The binder covers an exposed β-strand, together with the neighbouring loops and parts of two helices, on a GST N-terminal domain-containing protein from the Parcubacteria group. All structures and binding outcomes here are computed predictions, untested by experiment.

Target sequence: MDYKLILYVKTDCPYCEKVRARAGELNITLEERNIAQMEYLDELMERGGKRQVPFLLDEERGVSMYESDDIIQYLEGRTSK

Starting antibody Fv: VH: QVQLVQSGAEVKKPGSSVKVSCKASGGSIIPGALSWVRQAPGQGLEWMGWISLSLDKTNYAQKFQGRVIITADESSNTAYMELNSLKSEDTAVYYCAKALIKLGISSGRIRLTPFDIWGQGTMVTVSS VL: DIVLTQTPLSLPVSLGDQASISCRSSQSLLDSDGLIFLHWYLQKPGQSPKLLIYKVSNRASGVPDRFSGSGSGTDFTLKISRVEAEDLGVYFCSQAEENGAVTFGAGTKLELK

Predicted complex (target, then binder):
Amino acid sequence: MDYKLILYVKTDCPYCEKVRARAGELNITLEERNIAQMEYLDELMERGGKRQVPFLLDEERGVSMYESDDIIQYLEGRTSK
Amino acid sequence: QVQLVQSGAEVKKPGSSVKVSCKASGGSIIPGALSWVRQAPGQGLEWMGWISLSLDKTNYAQKFQGRVIITADESSNTAYMELNSLKSEDTAVYYCAKALIKLGISSGRIRLTPFDIWGQGTMVTVSS
Amino acid sequence: DIVLTQTPLSLPVSLGDQASISCRSSQSLLDSDGLIFLHWYLQKPGQSPKLLIYKVSNRASGVPDRFSGSGSGTDFTLKISRVEAEDLGVYFCSQAEENGAVTFGAGTKLELK
Repeated sequence: MDYKLILYVKTDCPYCEKVRARAGELNITLEERNIAQMEYLDELMERGGKRQVPFLLDEERGVSMYESDDIIQYLEGRTSK
Repeated sequence: QVQLVQSGAEVKKPGSSVKVSCKASGGSIIPGALSWVRQAPGQGLEWMGWISLSLDKTNYAQKFQGRVIITADESSNTAYMELNSLKSEDTAVYYCAKALIKLGISSGRIRLTPFDIWGQGTMVTVSS
Repeated sequence: DIVLTQTPLSLPVSLGDQASISCRSSQSLLDSDGLIFLHWYLQKPGQSPKLLIYKVSNRASGVPDRFSGSGSGTDFTLKISRVEAEDLGVYFCSQAEENGAVTFGAGTKLELK
């Protein structure tokens, strides 16, 4: 499995669902990591610095970001080229 | 684990240019940003700028704007720093270092994570 | 145009001493997300710098727990609870700005009395 795009999420998260829906429209696969699991919360705190979701980590490009709207814009930019 | 290996020491005359290379091994040069940081003898660290192939973007410290050119070549997995119009004050060890990037796209924010991978350094001596 | 001022510039110690190094910024480092990208590096003689502490208080992998970082706003401190010979060298604080720029403090040399 190629884990190039990781999305940190929580259950019942409307902003996470917004990102997931847009990724589906763009035919982009996201590896979701639910922070209900302590190891994923620890990863989020290490990489992002605050307990906030959604948070995107693009390992291949070495880029991370918060905010569903920023994440969506980023995903759209990956496909528009 | 990614390692950064730099080109060898150089001796230059004032007014000339130097181009230092930084090759990544054990991983790709593409992720995040590759910075150049210099250290004059007995002095502290001074950030010069970075390049990000991921963002297709360069960023230069104001002090070096117009004299430094940072490039990278994905196919050779190598970054370069060229410093023009050399002066004796440019005598220093030049390091390459990698960081990741935290973005705020709508806000226009770009922030580097700390440098956790450093090259071995390249001594550049500018003698008059 | 953020300036980081480290004090002291030289810190003579005996092995086993507690050491404390200060880094003060010319303006608050609290960013728009409520985070502080203030880091500490150690450069041992003849070596490249190595990350010790990131984002004020987080130890990098493999860094012993005798190193701790603290601070907020403009004032930051690195402490070493019991100095060992391997801790000698120059310590730099560094900060990353939201415009992509990076700055370093001038360094603090930890050396034997």

Antibody residues carry H: or L: for the heavy or light chain and are numbered sequentially along each; target residues have no prefix. Initially, CDR-H3 pairs its backbone with G62 and S64 and reaches the helix bearing D70. CDR-H1 and CDR-H2 meet the loop at E60 and R61, while the light chain touches E46, G49 and K50. Each candidate is made from, and compared with, the incumbent, the best design so far.

## H:I30Q

What does H:I30Q do in CDR-H1?

Predicted binding is essentially unchanged, and the incumbent stays. Isoleucine and glutamine both merely graze E60 and R61, which may be why polarity matters little here.

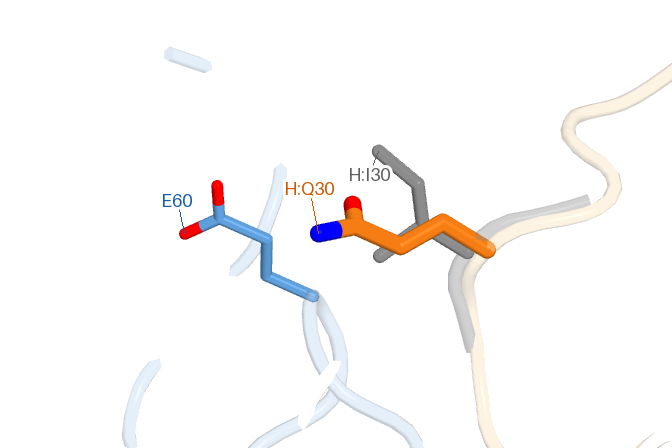
H:I30Q beside E60, with the old side chain gray, the new one orange and the target blue. Here and below, any dashes link polar atoms that lie close in one sampled model; the discussion ignores those that don't recur across predictions.

## H:P31V

How does the neighbouring substitution H:P31V fare?

It ranks better and becomes the incumbent. Proline rests against E60, whereas valine lightly brushes E59 through G62; elsewhere, H:I105 loses its packing against Q73. These contacts do not explain the gain, though removing proline may let the loop relax.

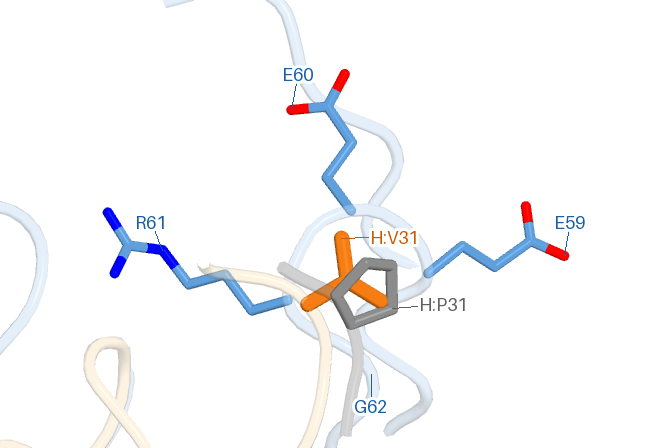
H:P31V with E59, E60, R61 and G62.

## H:R109G

Does H:R109G in CDR-H3 make a difference?

The candidate is predicted to bind worse. Neither residue keeps a lasting contact with the target, so the cause may be indirect, such as glycine loosening the loop.

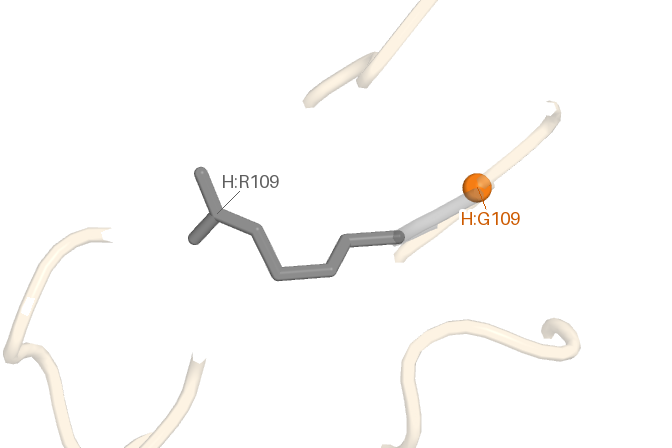
H:R109G, with no target residue near enough to draw.

## H:L55S

What follows from H:L55S in CDR-H2?

Predicted binding is far weaker. Leucine only skims V63, yet the serine candidate cannot be placed reliably on the target. So slight a contact hardly explains this; leucine might also support the antibody's own loops.

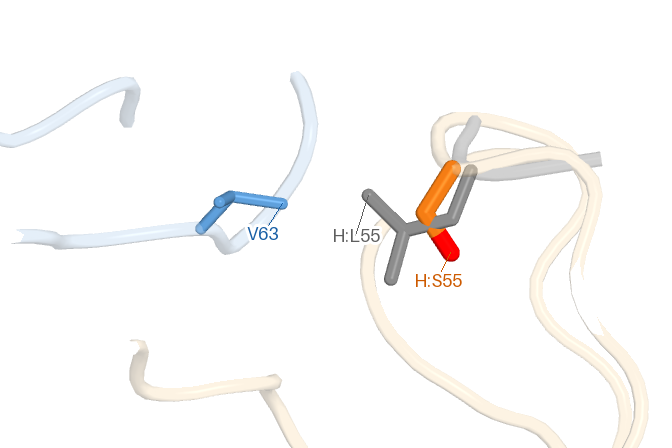
H:L55S near V63, overlaid on the incumbent's pose.

## H:G32L/H:I101L

How does H:G32L/H:I101L, spanning CDR-H1 and CDR-H3, compare?

It ranks far worse, with no dependable binding geometry. In the incumbent, H:G32 hydrogen-bonds backbone to backbone with R61, and H:I101 does so with G62 and S64. Leucine could crowd the glycine site or suit strand pairing less than β-branched isoleucine, but the effects are not separated.

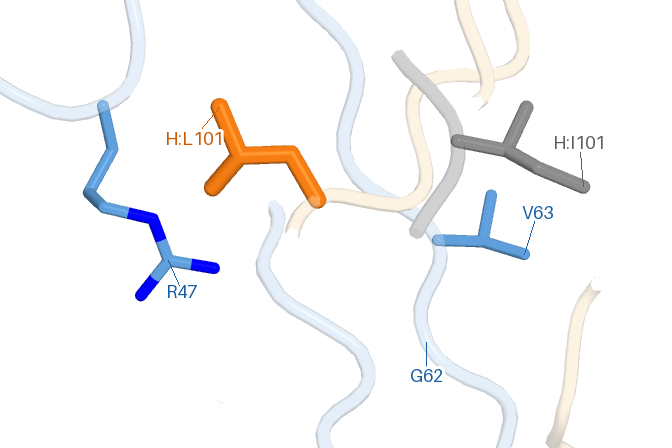
H:I101L with R47, G62 and V63, overlaid on the incumbent's pose.

## H:G32K/L:S32P

What about H:G32K/L:S32P, in the first CDR of each chain?

This is a far poorer predicted binder, and its placement is uncertain. L:S32 has no regular target partner, while H:G32 bonds to the R61 backbone. Lysine may not fit that close approach, although proline could also distort CDR-L1.

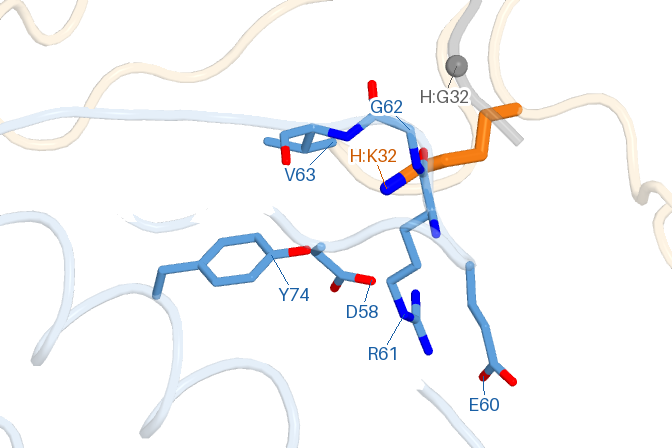
H:G32K on the incumbent's pose, near D58, E60, R61, V63 and Y74.

## H:S54A/H:S106R

What happens with H:S54A/H:S106R, in CDR-H2 and CDR-H3?

Predicted binding is stronger, and both substitutions are carried forward. H:S106 hydrogen-bonds to D70; arginine keeps the backbone bond, lies against D69 and D70, and forms salt bridges with both. H:A54 retains serine's packing against R61 and adds a hydrogen bond from its own backbone. H:I105 regains Q73, while H:K102 loses its bond to G48. Matching the acidic helix with a positive charge plausibly helps, but neither substitution is tested alone.

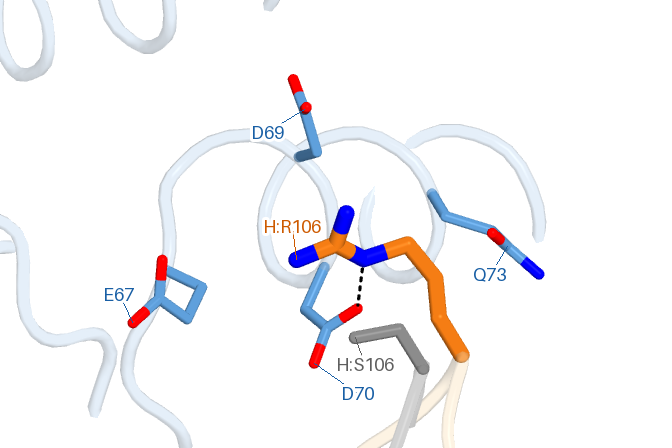
H:S106R with E67, D69, D70 and Q73.

## H:A54E

How does H:A54E affect the new incumbent?

The candidate is predicted to bind far more weakly. Alanine sits against R61 and bonds to it, whereas glutamate leaves no trustworthy model of the complex. Despite the possible attraction to R61, a carboxylate may be costly to bury so near E60.

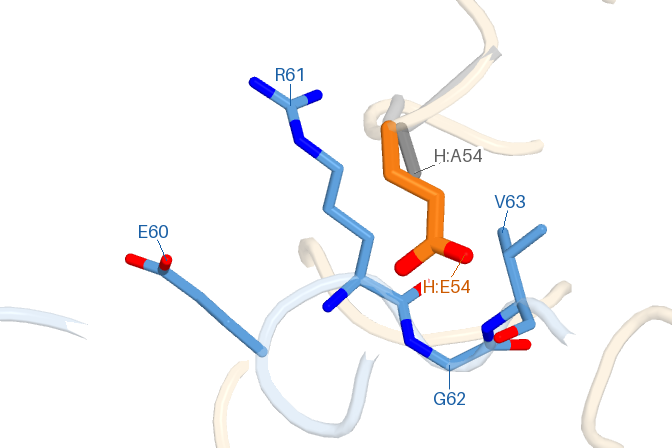
H:A54E with E60 through V63, overlaid on the incumbent's pose.

## H:L100I/L:K55E

Where does H:L100I/L:K55E, in CDR-H3 and CDR-L2, rank?

It ranks far worse. Isoleucine meets G62 as leucine does, but L:E55 loses lysine's hydrogen bond to the E46 backbone and only brushes M45, E46 and G49. H:L103 also loses M65, and gains at S64, G48 and K50 do not compensate. Glutamate cannot donate a hydrogen bond to a carbonyl, a plausible cause, though H:L100I may contribute.

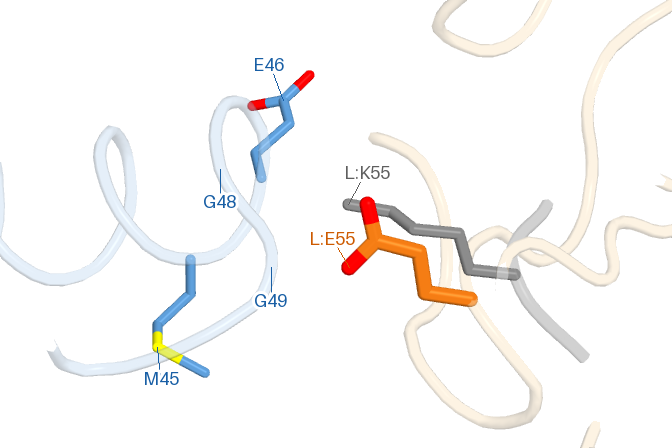
L:K55E with M45, E46, G48 and G49.

## H:V31D

What does an acidic side chain do in CDR-H1, with H:V31D?

It makes a far poorer predicted binder. Valine's light contacts with E59 through G62 give way to an unreliable pose. Repulsion from E59 and E60, which neither proline nor valine would suffer, is a likely reason.

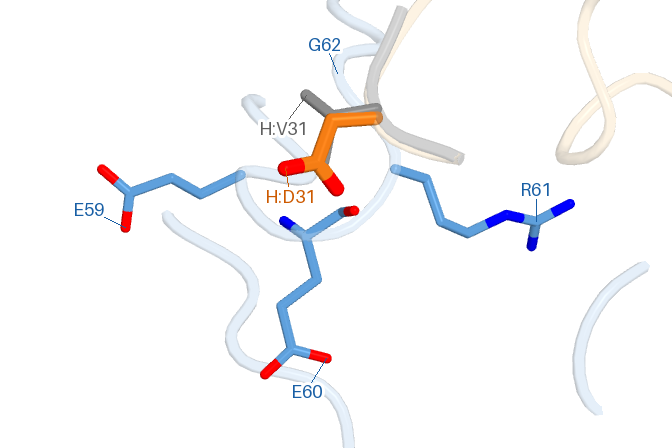
H:V31D with E59, E60, R61 and G62.

## H:G32L/H:R106K

How does the combination H:G32L/H:R106K fare?

Predicted binding is much weaker, and no convincing complex emerges. Lysine keeps the charge facing D69 and D70 but lacks arginine's broad hydrogen-bonding group. Leucine may disrupt the backbone bond to R61. Each candidate lacking H:G32 ranks far worse, though always with a second substitution present.

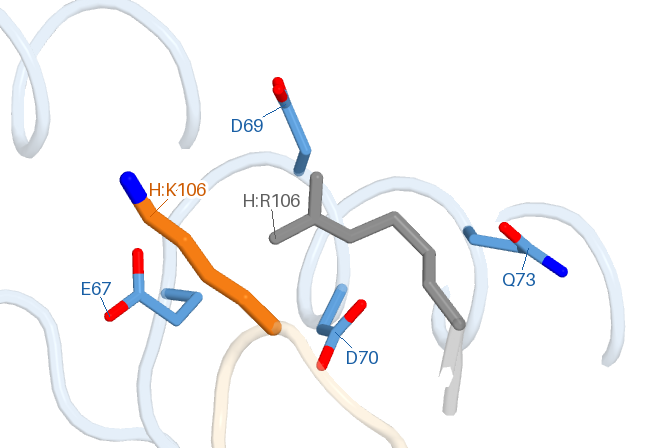
H:R106K on the incumbent's pose, with E67, D69, D70 and Q73.

## H:V31E/H:L103P

What comes of H:V31E/H:L103P?

It is predicted to bind far worse, without a settled position on the target. H:L103 lies against V63 and M65 and pairs with the S64 backbone; proline lacks the amide hydrogen used in strand pairing. Glutamate also brings negative charge near E59 and E60. Either could be responsible.

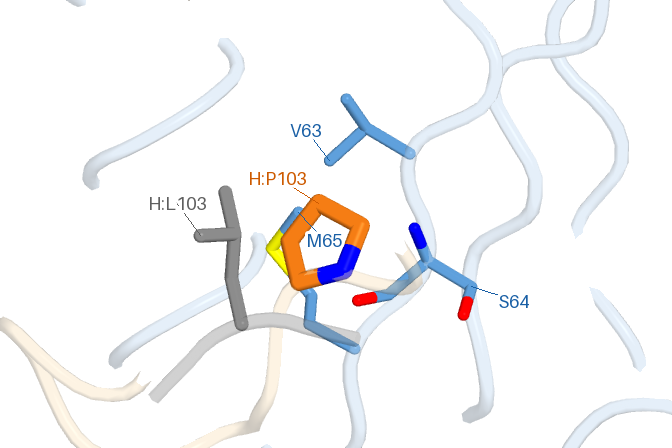
H:L103P with V63, S64 and M65, overlaid on the incumbent's pose.

## H:A54N

What does a neutral amide bring to CDR-H2, with H:A54N?

The candidate ranks far worse. Asparagine still rests against R61, but the hydrogen bond made by alanine's backbone is replaced by one from the new side chain to the R61 backbone. That exchange does not readily explain so large a drop.

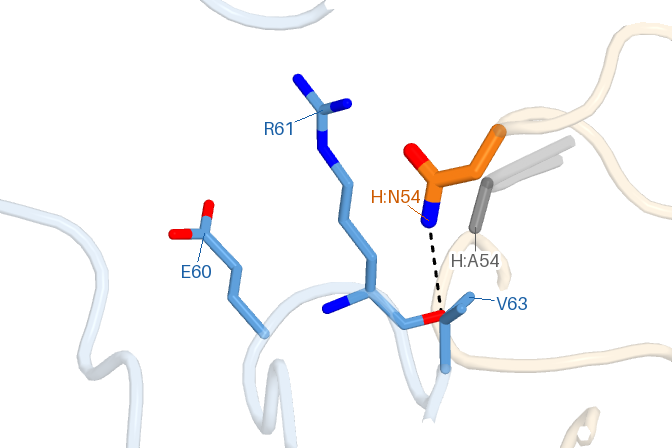
H:A54N with E60, R61 and V63.

## H:K102R

Does H:K102R, exchanging basic residues in CDR-H3, matter?

It is predicted to bind far more tightly and becomes the incumbent. Lysine leans on Y66; arginine instead hydrogen-bonds to S64 and the backbones of R47 and G48, and nestles against G48 and F55. L:D33 loses its packing against K50. Since charge is conserved, the gain probably comes from the flat guanidinium group and its additional donors.

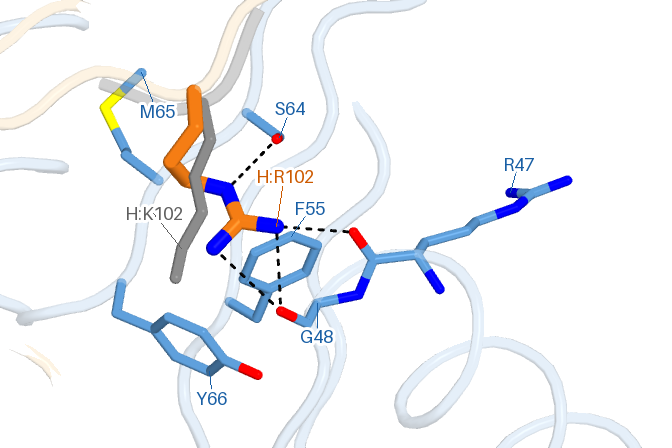
H:K102R with R47, G48, F55, S64, M65 and Y66.

## H:A54W

How does the aromatic substitution H:A54W compare?

Predicted binding is weaker. Tryptophan keeps the packing against R61 but loses the backbone hydrogen bond, while L:Y54 gains contact with E46. The penalty is milder than those of glutamate and asparagine on the previous incumbent, so size alone seems not to govern this position.

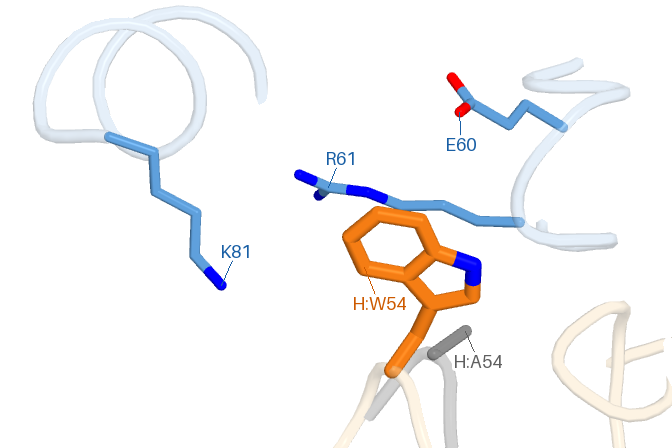
H:A54W with E60, R61 and K81.

## L:Y54F

What is the effect of the framework substitution L:Y54F?

It ranks about level and is not kept. Phenylalanine settles against E46, which tyrosine only grazes, suggesting that neither this contact nor the hydroxyl counts for much.

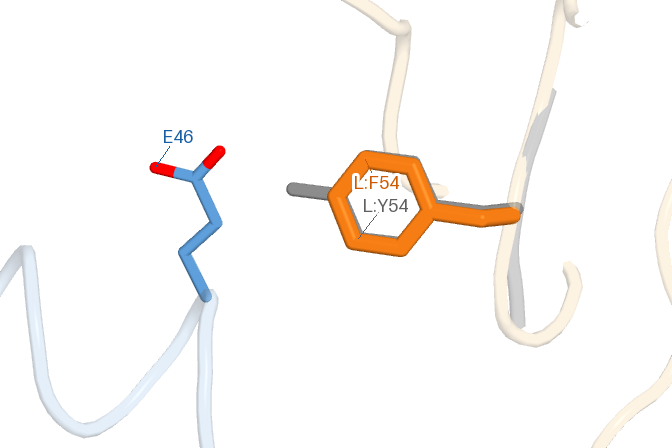
L:Y54F beside E46.

## L:E97D

What does L:E97D do in CDR-L3?

Predicted binding is much the same, so the incumbent stands. Both acidic residues lack a persistent target contact.

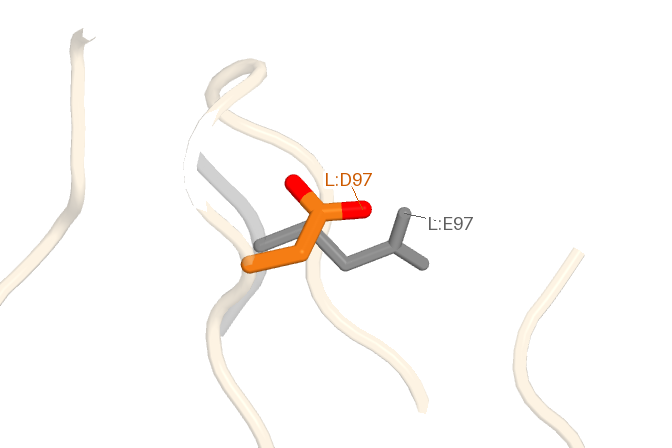
L:E97D, with no target residue within drawing distance.

## The resulting design

The best design carries H:P31V/H:S54A/H:K102R/H:S106R. It ranks far better than the start, and its interface is predicted with confidence.

Final sequence: VH: QVQLVQSGAEVKKPGSSVKVSCKASGGSIIVGALSWVRQAPGQGLEWMGWISLALDKTNYAQKFQGRVIITADESSNTAYMELNSLKSEDTAVYYCAKALIRLGIRSGRIRLTPFDIWGQGTMVTVSS VL: DIVLTQTPLSLPVSLGDQASISCRSSQSLLDSDGLIFLHWYLQKPGQSPKLLIYKVSNRASGVPDRFSGSGSGTDFTLKISRVEAEDLGVYFCSQAEENGAVTFGAGTKLELK

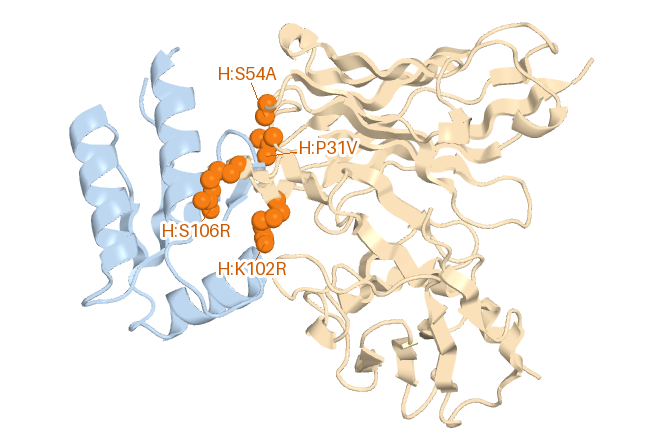
The final complex, with the target pale blue, the binder pale orange and the substituted side chains as orange spheres.

## What does this target want from a binder?

The predictions favor a CDR-H3 that pairs with the G62 and S64 backbone through H:I101 and H:L103, with hydrophobic side chains there and at H:I105 covering V63, M65 and Y74. The clearest single gain is H:R102, donating hydrogen bonds to R47, G48 and S64. H:R106, facing acidic D69 and D70, is favored jointly with small H:A54 against R61. Around this core, the best model keeps uncharged H:V31, H:G32 close to the R61 backbone, L:K55 as a donor to E46, and L:D33 salt-bridged to K50.

The predictions disfavor aspartate in place of H:V31 and glutamate, asparagine or tryptophan in place of H:A54. They also caution against trimming H:L55 or H:R109, despite their scant target contact. On the less direct evidence of paired substitutions, they argue against bulk at H:G32, proline at H:L103 and charge reversal at L:K55.